# Mutating an antibody Fv against a TfoX N-terminal domain-containing protein

Target, from Planctomycetia: MAYDELLARRVRPFLAGYPGFSEKRMFGGIAYFLDGNWCIGIFKESMVVRVGLEDYEAALQEPHVTPFGSEGRTMRGWVMVDPLGLEDLPAVRAWVERGAAFVETLPPKE

Starting Fv: VH: QVQLQESGPGLVKPSETLSLTCSISGVSVSSEEWSWIRQSPGKGLEWIGYINYEGSINYNPSLKSRLTISVDTSKNQFSLKITSVTAADTAVYYCASGDVDKDFALDYWGQGTPVTVSS VL: EIVLTQSPATLSVSPGGRASLSCRASQSVEDDLSWYQQKPGQAPRLVIYGASNRATDISPRFSGSRSGTDFNLTISRMQSGDFAVYFCQQAFGGTYTFGQGTKLEIK

The two are predicted to dock like this:
């Protein structure tokens, strides 16, 4: 199983109302896009948030947050929030809004 | 429109350094992941290495000791050097780009530039 | 090193027919596999990314799928522009590798 569908159901409503919302399977999980820019990902029980380079170090200081990446690659500007950082809806909403705030500063794609 | 164009000498002598440049338009070199790929005559695509938007570099381990990839942000270009070339380095060389939005798949490619290593 | 093995080496299909091309990874790459089309004298062109997502302006006649480490590219209702060499490529981790290619030719 590539991602927790219950987590996806909790997350998706916070993004679905944004302009240009779309979703795709990517990176072995599910990815949520705003105007073609990847904003939020769900992988297993964790949530990946695109916070951007300026907010990156601050986001990493939050509890239950680790760098996102794969073997041999760390993707700066992206953080992974572990399940303990996602225990209630206000925490989930705050992370989603943080990612959306950054992604909305990017030029639309496709 | 994102466009990529390779440039450099088409002929390089054995033991010398192959040096190529990729010129980029339509997007900043600082915003994507940029790769060099080569294709030997008749078949075979081989990834050489990439440089990402933060300047971090990964090289193909089999070539790593001879490779340098670099960026010139003022010219919106990135470059490849391969030292101590042999006939095995004869290939068509491509620059290409991808980003996280398409799983780092190589969405944009240059037209390719043939390089022959010969005395 | 992750090795991608494509089969068959050559596939002959009549116009209007269906082609199925295979790519097997030597270890898990999750969904981080893409497919490229290359015609003579041209650069490769992205067709499928993330195992199953069509690239921009790619006909719905192209579809990609994954079962474990086995990946397939299917092309239905083959048109003259579809006869080319197809490569798979993995982007798992920080190093990329390509399959050796399948030549799709007119029968």
């Amino acid at each position: 199983m590539a991602y927790d569908e219950l987590l996806a159901r909790r997350v998706r409503p916070f993004l679905a109302g944004y302009p240009g919302f779309s979703e795709k399977r990517m990176f072995g999980g599910i990815a949520y896009f705003l105007d073609g820019n990847w904003c939020i990902g769900i992988f297993k029980e964790s949530m990946v948030v695109r916070v951007g380079l300026e907010d990156y170090e601050a986001a990493l200081q939050e509890p239950h947050v680790t760098p996102f990446g794969s073997e041999g690659r760390t993707m700066r500007g992206w953080v992974m929030v572990d399940p303990l950082g996602l225990e209630d809806l206000p925490a989930v909403r705050a992370w989603v809004e943080r990612g959306a705030a950054f992604v909305e500063t990017l030029p639309p794609k496709e | 429109q994102v466009q990529l164009q390779e440039s450099g000498p088409g002929l390089v002598k054995p033991s010398e350094t192959l040096s190529l440049t990729c010129s980029i338009s339509g997007v900043s070199v600082s915003s994507e992941e940029w790769s060099w790929i080569r294709q030997s005559p008749g078949k075979g695509l081989e990834w050489i290495g990439y440089i990402n938007y933060e300047g971090s570099i990964n090289y193909n381990p089999s070539l790593k000791s001879r490779l340098t990839i670099s960026v010139d942000t003022s010219k919106n270009q990135f470059s490849l050097k391969i030292t101590s070339v042999t006939a095995a380095d004869t290939a068509v060389y491509y620059c290409a780009s991808g980003d996280v939005d398409k799983d780092f798949a190589l969405d944009y490619w240059g037209q390719g530039t043939p390089v022959t290593v010969s005395s | 090193e992750i090795v991608l093995t494509q089969s068959p080496a050559t596939l002959s299909v009549s116009p209007g027919g269906r082609a199925s091309l295979s790519c097997r990874a030597s270890q898990s790459v999750e969904d981080d596999l893409s497919w490229y089309q290359q015609k003579p004298g041209q650069a490769p062109r992205l067709v499928i990314y993330g195992a199953s997502n069509r690239a921009t302006d790619i006909s719905p006649r192209f579809s990609g799928s994954r079962s474990g480490t086995d990946f397939n590219l299917t092309i239905s209702r083959m048109q003259s522009g579809d006869f080319a060499v197809y490569f798979c490529q993995q982007a798992f981790g920080g190093t990329y590798t390509f399959g050796q290619g399948t030549k799709l030719e007119i029968k």

The target site combines strand residues such as Trp38 and Arg50, helical Leu53, and loops bearing Phe27, Arg73, Arg76 and Lys109. Numbering is sequential along each chain. All structures and outcomes come from a structure prediction model, and real binding may differ. The starting Fv is the initial working design, and each mutant is compared with the working design at that point.

## Heavy-chain Asp101Tyr and Asp103Lys

With tyrosine in place of Asp101 and lysine in place of Asp103, the mutant ranks worse. In CDR-H3, Asp101 forms salt bridges with target Arg50 and Lys109 and hydrogen-bonds to the Trp38 backbone. Tyrosine trades these for packing against Lys24, Met26, Phe33 and Trp38. Lys103 loses contact with target Phe27, and the pose shifts. Either mutation could be responsible.

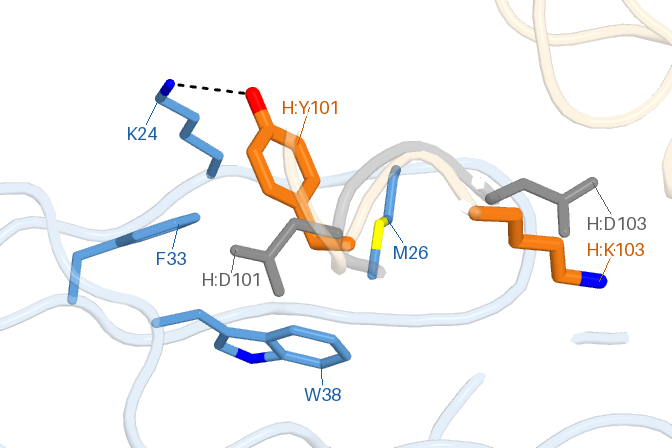
Heavy-chain Asp101Tyr and Asp103Lys (old side chains gray, overlaid on the new pose; new ones orange) with target Lys24, Met26, Phe33 and Trp38 (blue). Dashes in these pictures mark polar contacts in a single prediction; the text counts only contacts that most of the models share.

## Heavy-chain Tyr50Asn and light-chain Asp31Thr

Asparagine in place of Tyr50, with threonine in place of Asp31, ranks far worse and cannot be placed reliably. Tyr50 ordinarily packs against and hydrogen-bonds to target Arg73, while Asp31 pairs with target Arg25. Removing the ring and the charge plausibly weakens both attachments.

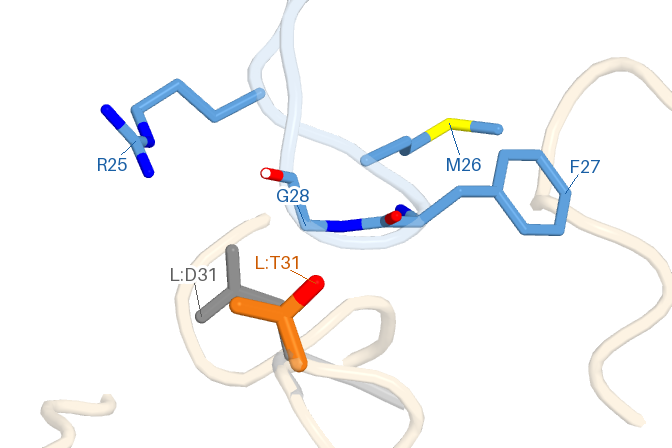
Light-chain Asp31Thr, overlaid on the earlier pose, near target Arg25 and Phe27.

## Heavy-chain Glu54Asp and Asp103Leu

This mutant, with aspartate in place of Glu54 and leucine in place of Asp103, ranks better and becomes the working design. The pose shifts, and the shorter Asp54 still contacts target Leu53 and Arg76 but lacks the Arg76 salt bridge. Leu103 keeps the contact with target Phe27. A hydrocarbon should suit that ring better than a carboxylate, though neither mutation is tested alone.

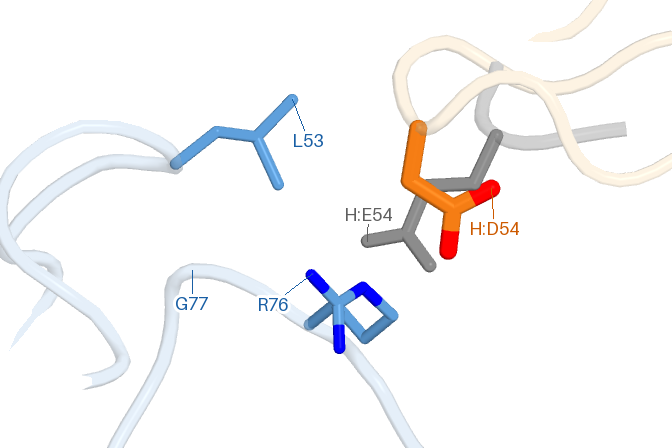
Heavy-chain Glu54Asp with target Leu53 and Arg76.

## Heavy-chain Asp54Phe and light-chain Tyr96Ser

Phenylalanine in place of Asp54, plus serine in place of Tyr96, ranks far worse. No dependable pose emerges. The first mutation removes an acid beside target Arg76, and serine is probably too short to inherit the hydrogen bond from Tyr96 to target Arg73.

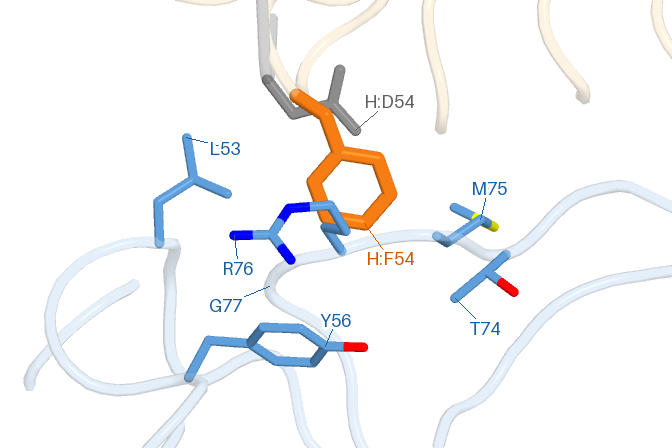
Heavy-chain Asp54Phe, overlaid on the earlier pose, near target Leu53 and Arg76.

## Heavy-chain Tyr53Glu

Glutamate in place of Tyr53 ranks worse. This CDR-H2 tyrosine rests against target Leu53 and Arg76 and hydrogen-bonds to the Arg76 backbone. Glutamate makes no lasting contact, and the pose moves. Despite the nearby arginine, the site appears to favor a polar ring over a negative charge.

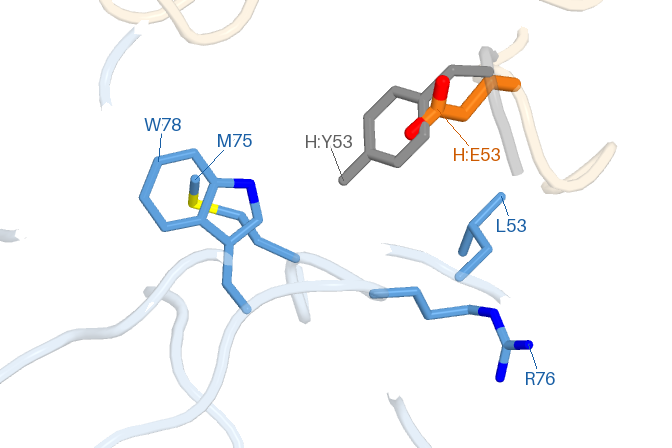
Heavy-chain Tyr53Glu with target Leu53, Arg76 and Trp78.

## Heavy-chain Asn52Gln

With glutamine in place of Asn52, the mutant ranks better and is carried forward. Asparagine only grazes target Arg73, whereas the longer amide hydrogen-bonds to the target Thr74 backbone. Heavy-chain Tyr50 regains a hydrogen bond to Arg73, and Asp54 forms a salt bridge with Arg76, suggesting that CDR-H2 as a whole sits better.

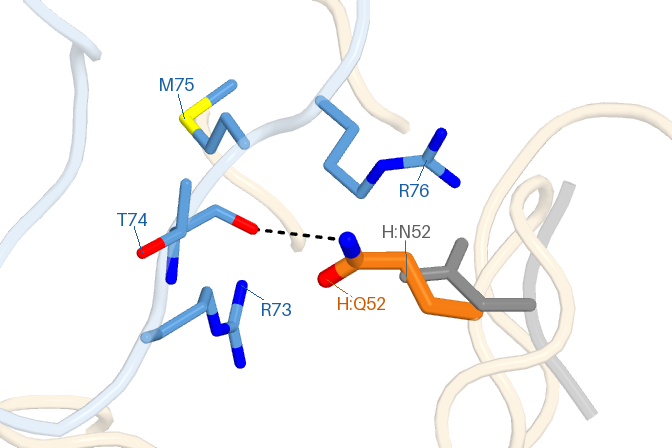
Heavy-chain Asn52Gln with target Arg73 and Thr74.

## Light-chain Asn53Asp and Gly93Gln

Aspartate in place of Asn53 and glutamine in place of Gly93 together rank worse. Both original residues are peripheral. Asp53 gains contact with target Met26, an unpromising partner for a charge, and Gln93 only brushes target residues 70–72. Heavy-chain Gln52 loses its Thr74 hydrogen bond, which may contribute.

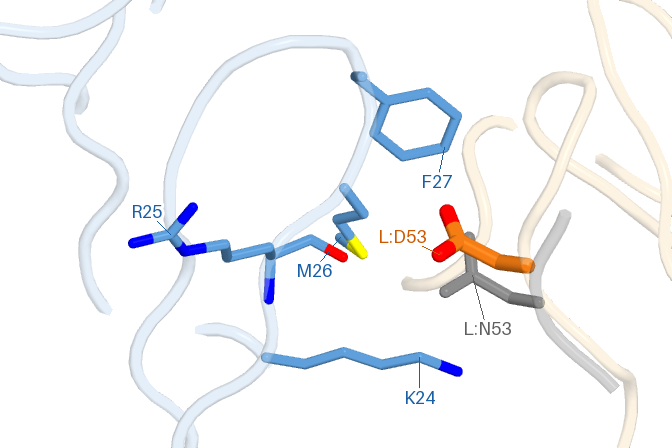
Light-chain Asn53Asp with target Lys24, Arg25 and Met26.

## Heavy-chain Asp54Tyr and light-chain Gly50Phe

The mutant carrying tyrosine in place of Asp54 and phenylalanine in place of Gly50 ranks far worse. Tyr54 exchanges the salt bridge with target Arg76 for a hydrogen bond to the Thr74 backbone, and Phe50 packs against target Phe27. Heavy-chain Tyr50 and Gln52 both lose hydrogen bonds, so the added bulk may unsettle existing contacts.

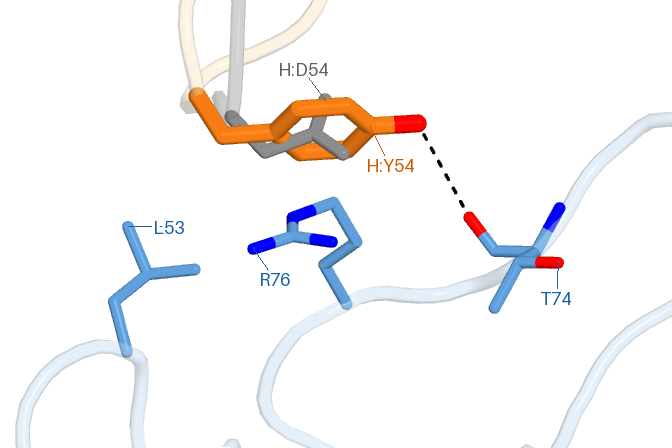
Heavy-chain Asp54Tyr with target Leu53, Thr74 and Arg76.

## Light-chain Gly50Pro

Proline in place of Gly50 ranks worse. The glycine lies just within reach of target Phe27, and proline has no steady partner. This small difference hardly explains the result; proline may restrict the CDR-L2 backbone.

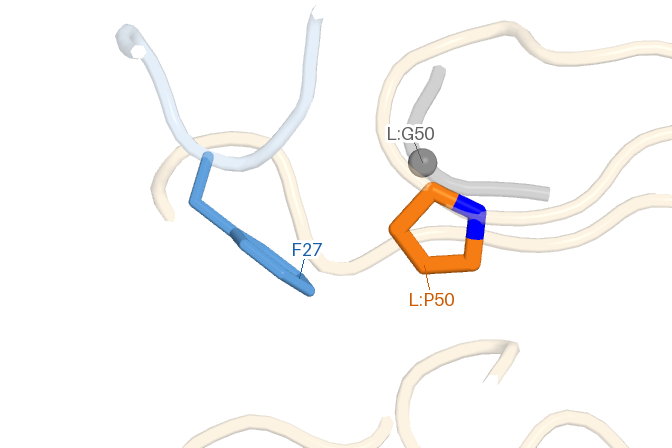
Light-chain Gly50Pro with target Phe27.

## Heavy-chain Glu32Ala and light-chain Asp31Asn

With alanine in place of Glu32 and asparagine in place of Asp31, the mutant ranks far worse, and its position on the target is uncertain. In the working design, Glu32 forms a salt bridge with target Lys109 and Asp31 lies against target Phe27. Losing two acids may be costly against this basic surface.

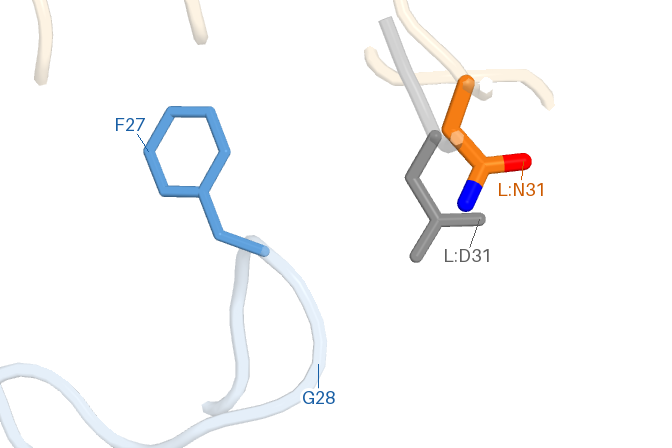
Light-chain Asp31Asn with target Phe27 and Gly28.

## Light-chain Asp32Tyr and Thr95Leu

Tyrosine in place of Asp32, combined with leucine in place of Thr95, ranks better, and both enter the working design. Where aspartate scarcely reaches target Phe27, the CDR-L1 tyrosine packs against both Phe27 and Ser70. In CDR-L3, the Ala91 and Gly93 backbones gain hydrogen bonds to target Arg73 and Ser70, respectively, although heavy-chain Gln52 loses its bond to Thr74. Residue 95 has no stable target contact before or after, making tyrosine the likelier, though unproven, contributor.

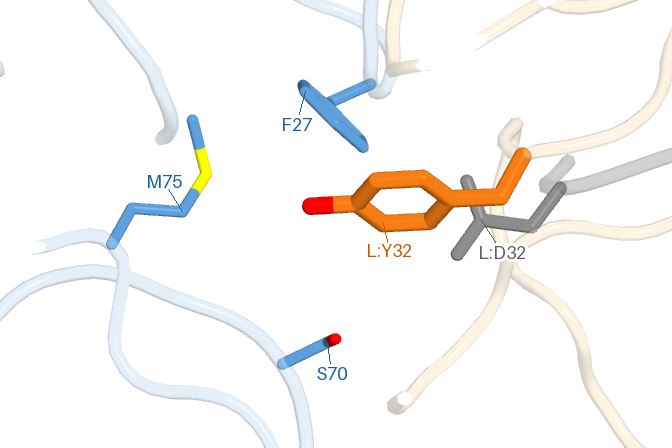
Light-chain Asp32Tyr with target Phe27, Ser70 and Met75.

## Heavy-chain Tyr50Gln and light-chain Phe92Leu

Glutamine in place of Tyr50 and leucine in place of Phe92 yield a mutant that ranks far worse. The original rings cover target Arg73 and Ser70–Glu71, respectively, while their replacements make only glancing contact. Light-chain Ala91 also loses its Arg73 hydrogen bond. This target loop seems to favor broad aromatic faces.

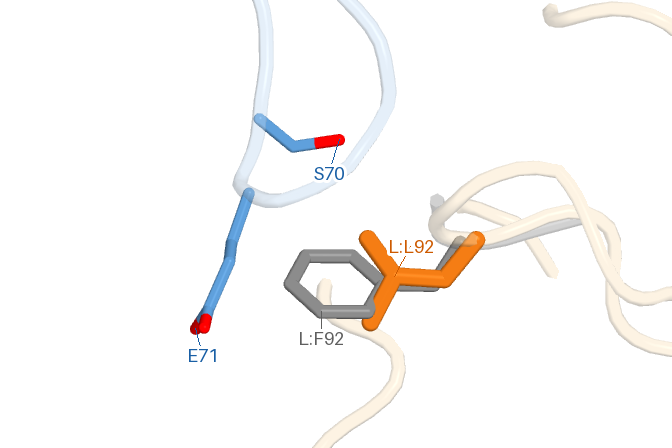
Light-chain Phe92Leu with target Ser70 and Glu71.

## Heavy-chain Tyr53His and light-chain Asn53Arg

With histidine in place of Tyr53 and arginine in place of Asn53, the mutant ranks far worse. Histidine keeps the contact with target Leu53 and the hydrogen bond to the Arg76 backbone, but no longer packs against Arg76. The new arginine brings a positive charge beside target Lys24, and light-chain Asp31 and Tyr32 release Phe27. Lost packing and repulsion may both matter.

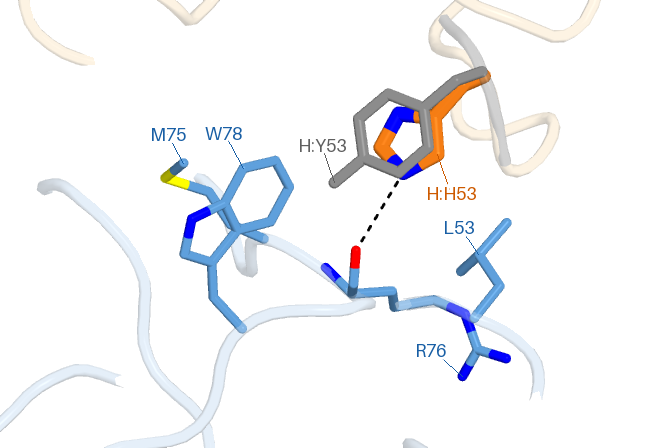
Heavy-chain Tyr53His with target Leu53, Arg76 and Trp78.

## Light-chain Asp31Pro and Tyr49His

Proline in place of Asp31, alongside histidine in place of Tyr49, ranks far worse. Proline still touches target Phe27 but cannot reproduce the aspartate's hydrogen bond to its backbone, and neighboring light-chain Tyr32 loses its Phe27 contact. Framework residue 49 remains marginal to target Lys24, so disruption of CDR-L1 is the more apparent explanation.

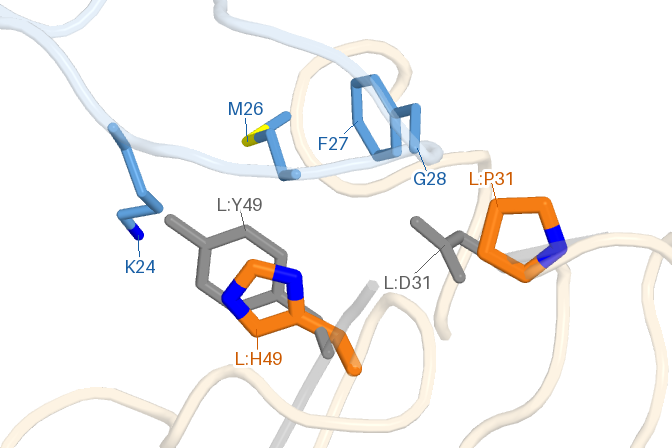
Light-chain Asp31Pro and Tyr49His with target Lys24 and Phe27.

## Heavy-chain Asp101Lys and light-chain Tyr32Val

The combination of lysine in place of Asp101 and valine in place of Tyr32 ranks far worse, with no credible pose. Lysine reverses the charge that pairs with target Arg50 and Lys109, and valine removes the ring spanning target Phe27 and Ser70. Either loss could suffice.

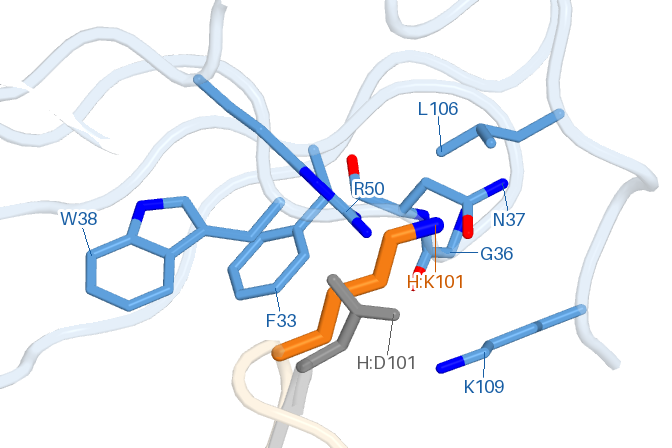
Heavy-chain Asp101Lys, overlaid on the earlier pose, near target Trp38, Arg50 and Lys109.

## Heavy-chain Asp54Tyr and light-chain Gly93Phe

Tyrosine in place of Asp54, now with phenylalanine in place of Gly93, ranks far worse. Tyr54 again hydrogen-bonds to the target Thr74 backbone, but leaves Leu53. Phe93 packs against target Glu71 and lacks glycine's backbone bond to Ser70, perhaps because the loop accommodates a side chain poorly here.

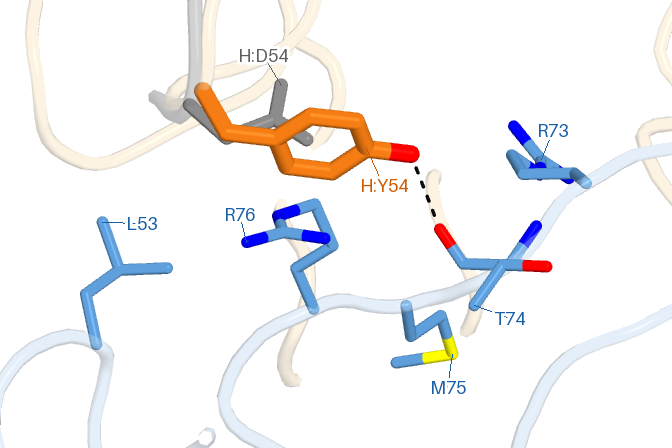
Heavy-chain Asp54Tyr with target Leu53, Thr74 and Arg76.

## Heavy-chain Tyr53Phe

Phenylalanine in place of Tyr53 ranks far worse, although only a hydroxyl is removed. The ring stays against target Leu53 but loses both its packing and its backbone hydrogen bond at Arg76. Light-chain Ala91 also loses its bond to target Arg73. The hydroxyl likely anchors the ring, and together with the glutamate and histidine mutants, this suggests that the whole tyrosine matters.

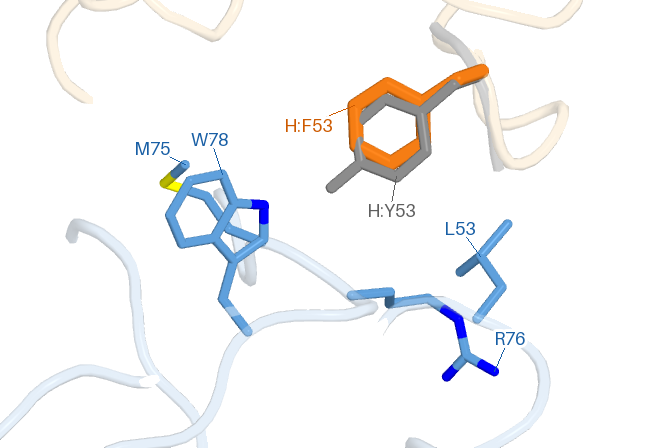
Heavy-chain Tyr53Phe with target Leu53, Arg76 and Trp78.

## Light-chain Asp31Glu and Tyr49Arg

With glutamate in place of Asp31 and arginine in place of Tyr49, the mutant ranks far worse. The longer acid loses the backbone hydrogen bond and most of the contact at target Phe27, while arginine places a like charge near target Lys24. Heavy-chain Asp101 also loses its bonds to target Trp38 and Arg50, suggesting that the disturbance spreads across the interface.

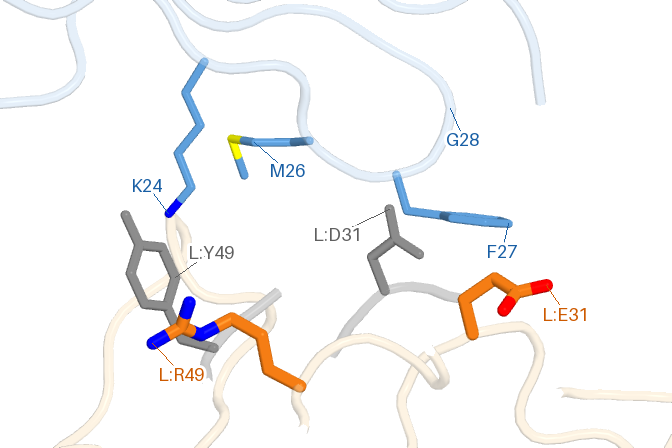
Light-chain Asp31Glu and Tyr49Arg with target Lys24 and Phe27.

## The final design

The best design overall carries heavy-chain Gln52, Asp54 and Leu103 with light-chain Tyr32 and Leu95. It ranks far better than the starting Fv, and its interface is predicted with confidence.

Final sequence: VH: QVQLQESGPGLVKPSETLSLTCSISGVSVSSEEWSWIRQSPGKGLEWIGYIQYDGSINYNPSLKSRLTISVDTSKNQFSLKITSVTAADTAVYYCASGDVDKLFALDYWGQGTPVTVSS VL: EIVLTQSPATLSVSPGGRASLSCRASQSVEDYLSWYQQKPGQAPRLVIYGASNRATDISPRFSGSRSGTDFNLTISRMQSGDFAVYFCQQAFGGLYTFGQGTKLEIK

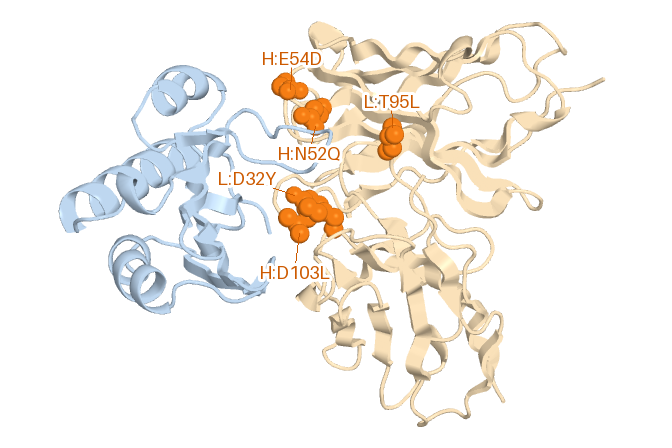
The final complex, with the target pale blue, the Fv pale orange and the mutated side chains as orange spheres.

## What the target wants from a binder

The predictions favor acids facing the target's basic residues: heavy-chain Glu32, Asp99 and Asp101 at Lys109, Asp101 also at Arg50, and Glu33 at Arg73. They favor aromatic rings along target residues 70–76, supplied by heavy-chain Tyr50, Tyr53 and Phe104 and light-chain Phe92 and Tyr96. Single mutations support tyrosine at heavy-chain 53, glutamine at heavy-chain 52 and glycine over proline at light-chain 50. Most other preferences are inferred from paired mutations or contacts.

Around target Phe27, the favored arrangement is packing from heavy-chain Leu103 and light-chain Tyr32, with light-chain Asp31 bonding to the backbone. The predictions argue against positive charge near target Lys24, Arg50 or Lys109, bulky rings at heavy-chain 54, side chains at light-chain Gly50 or Gly93, and extra packing gained at the expense of established hydrogen bonds and salt bridges.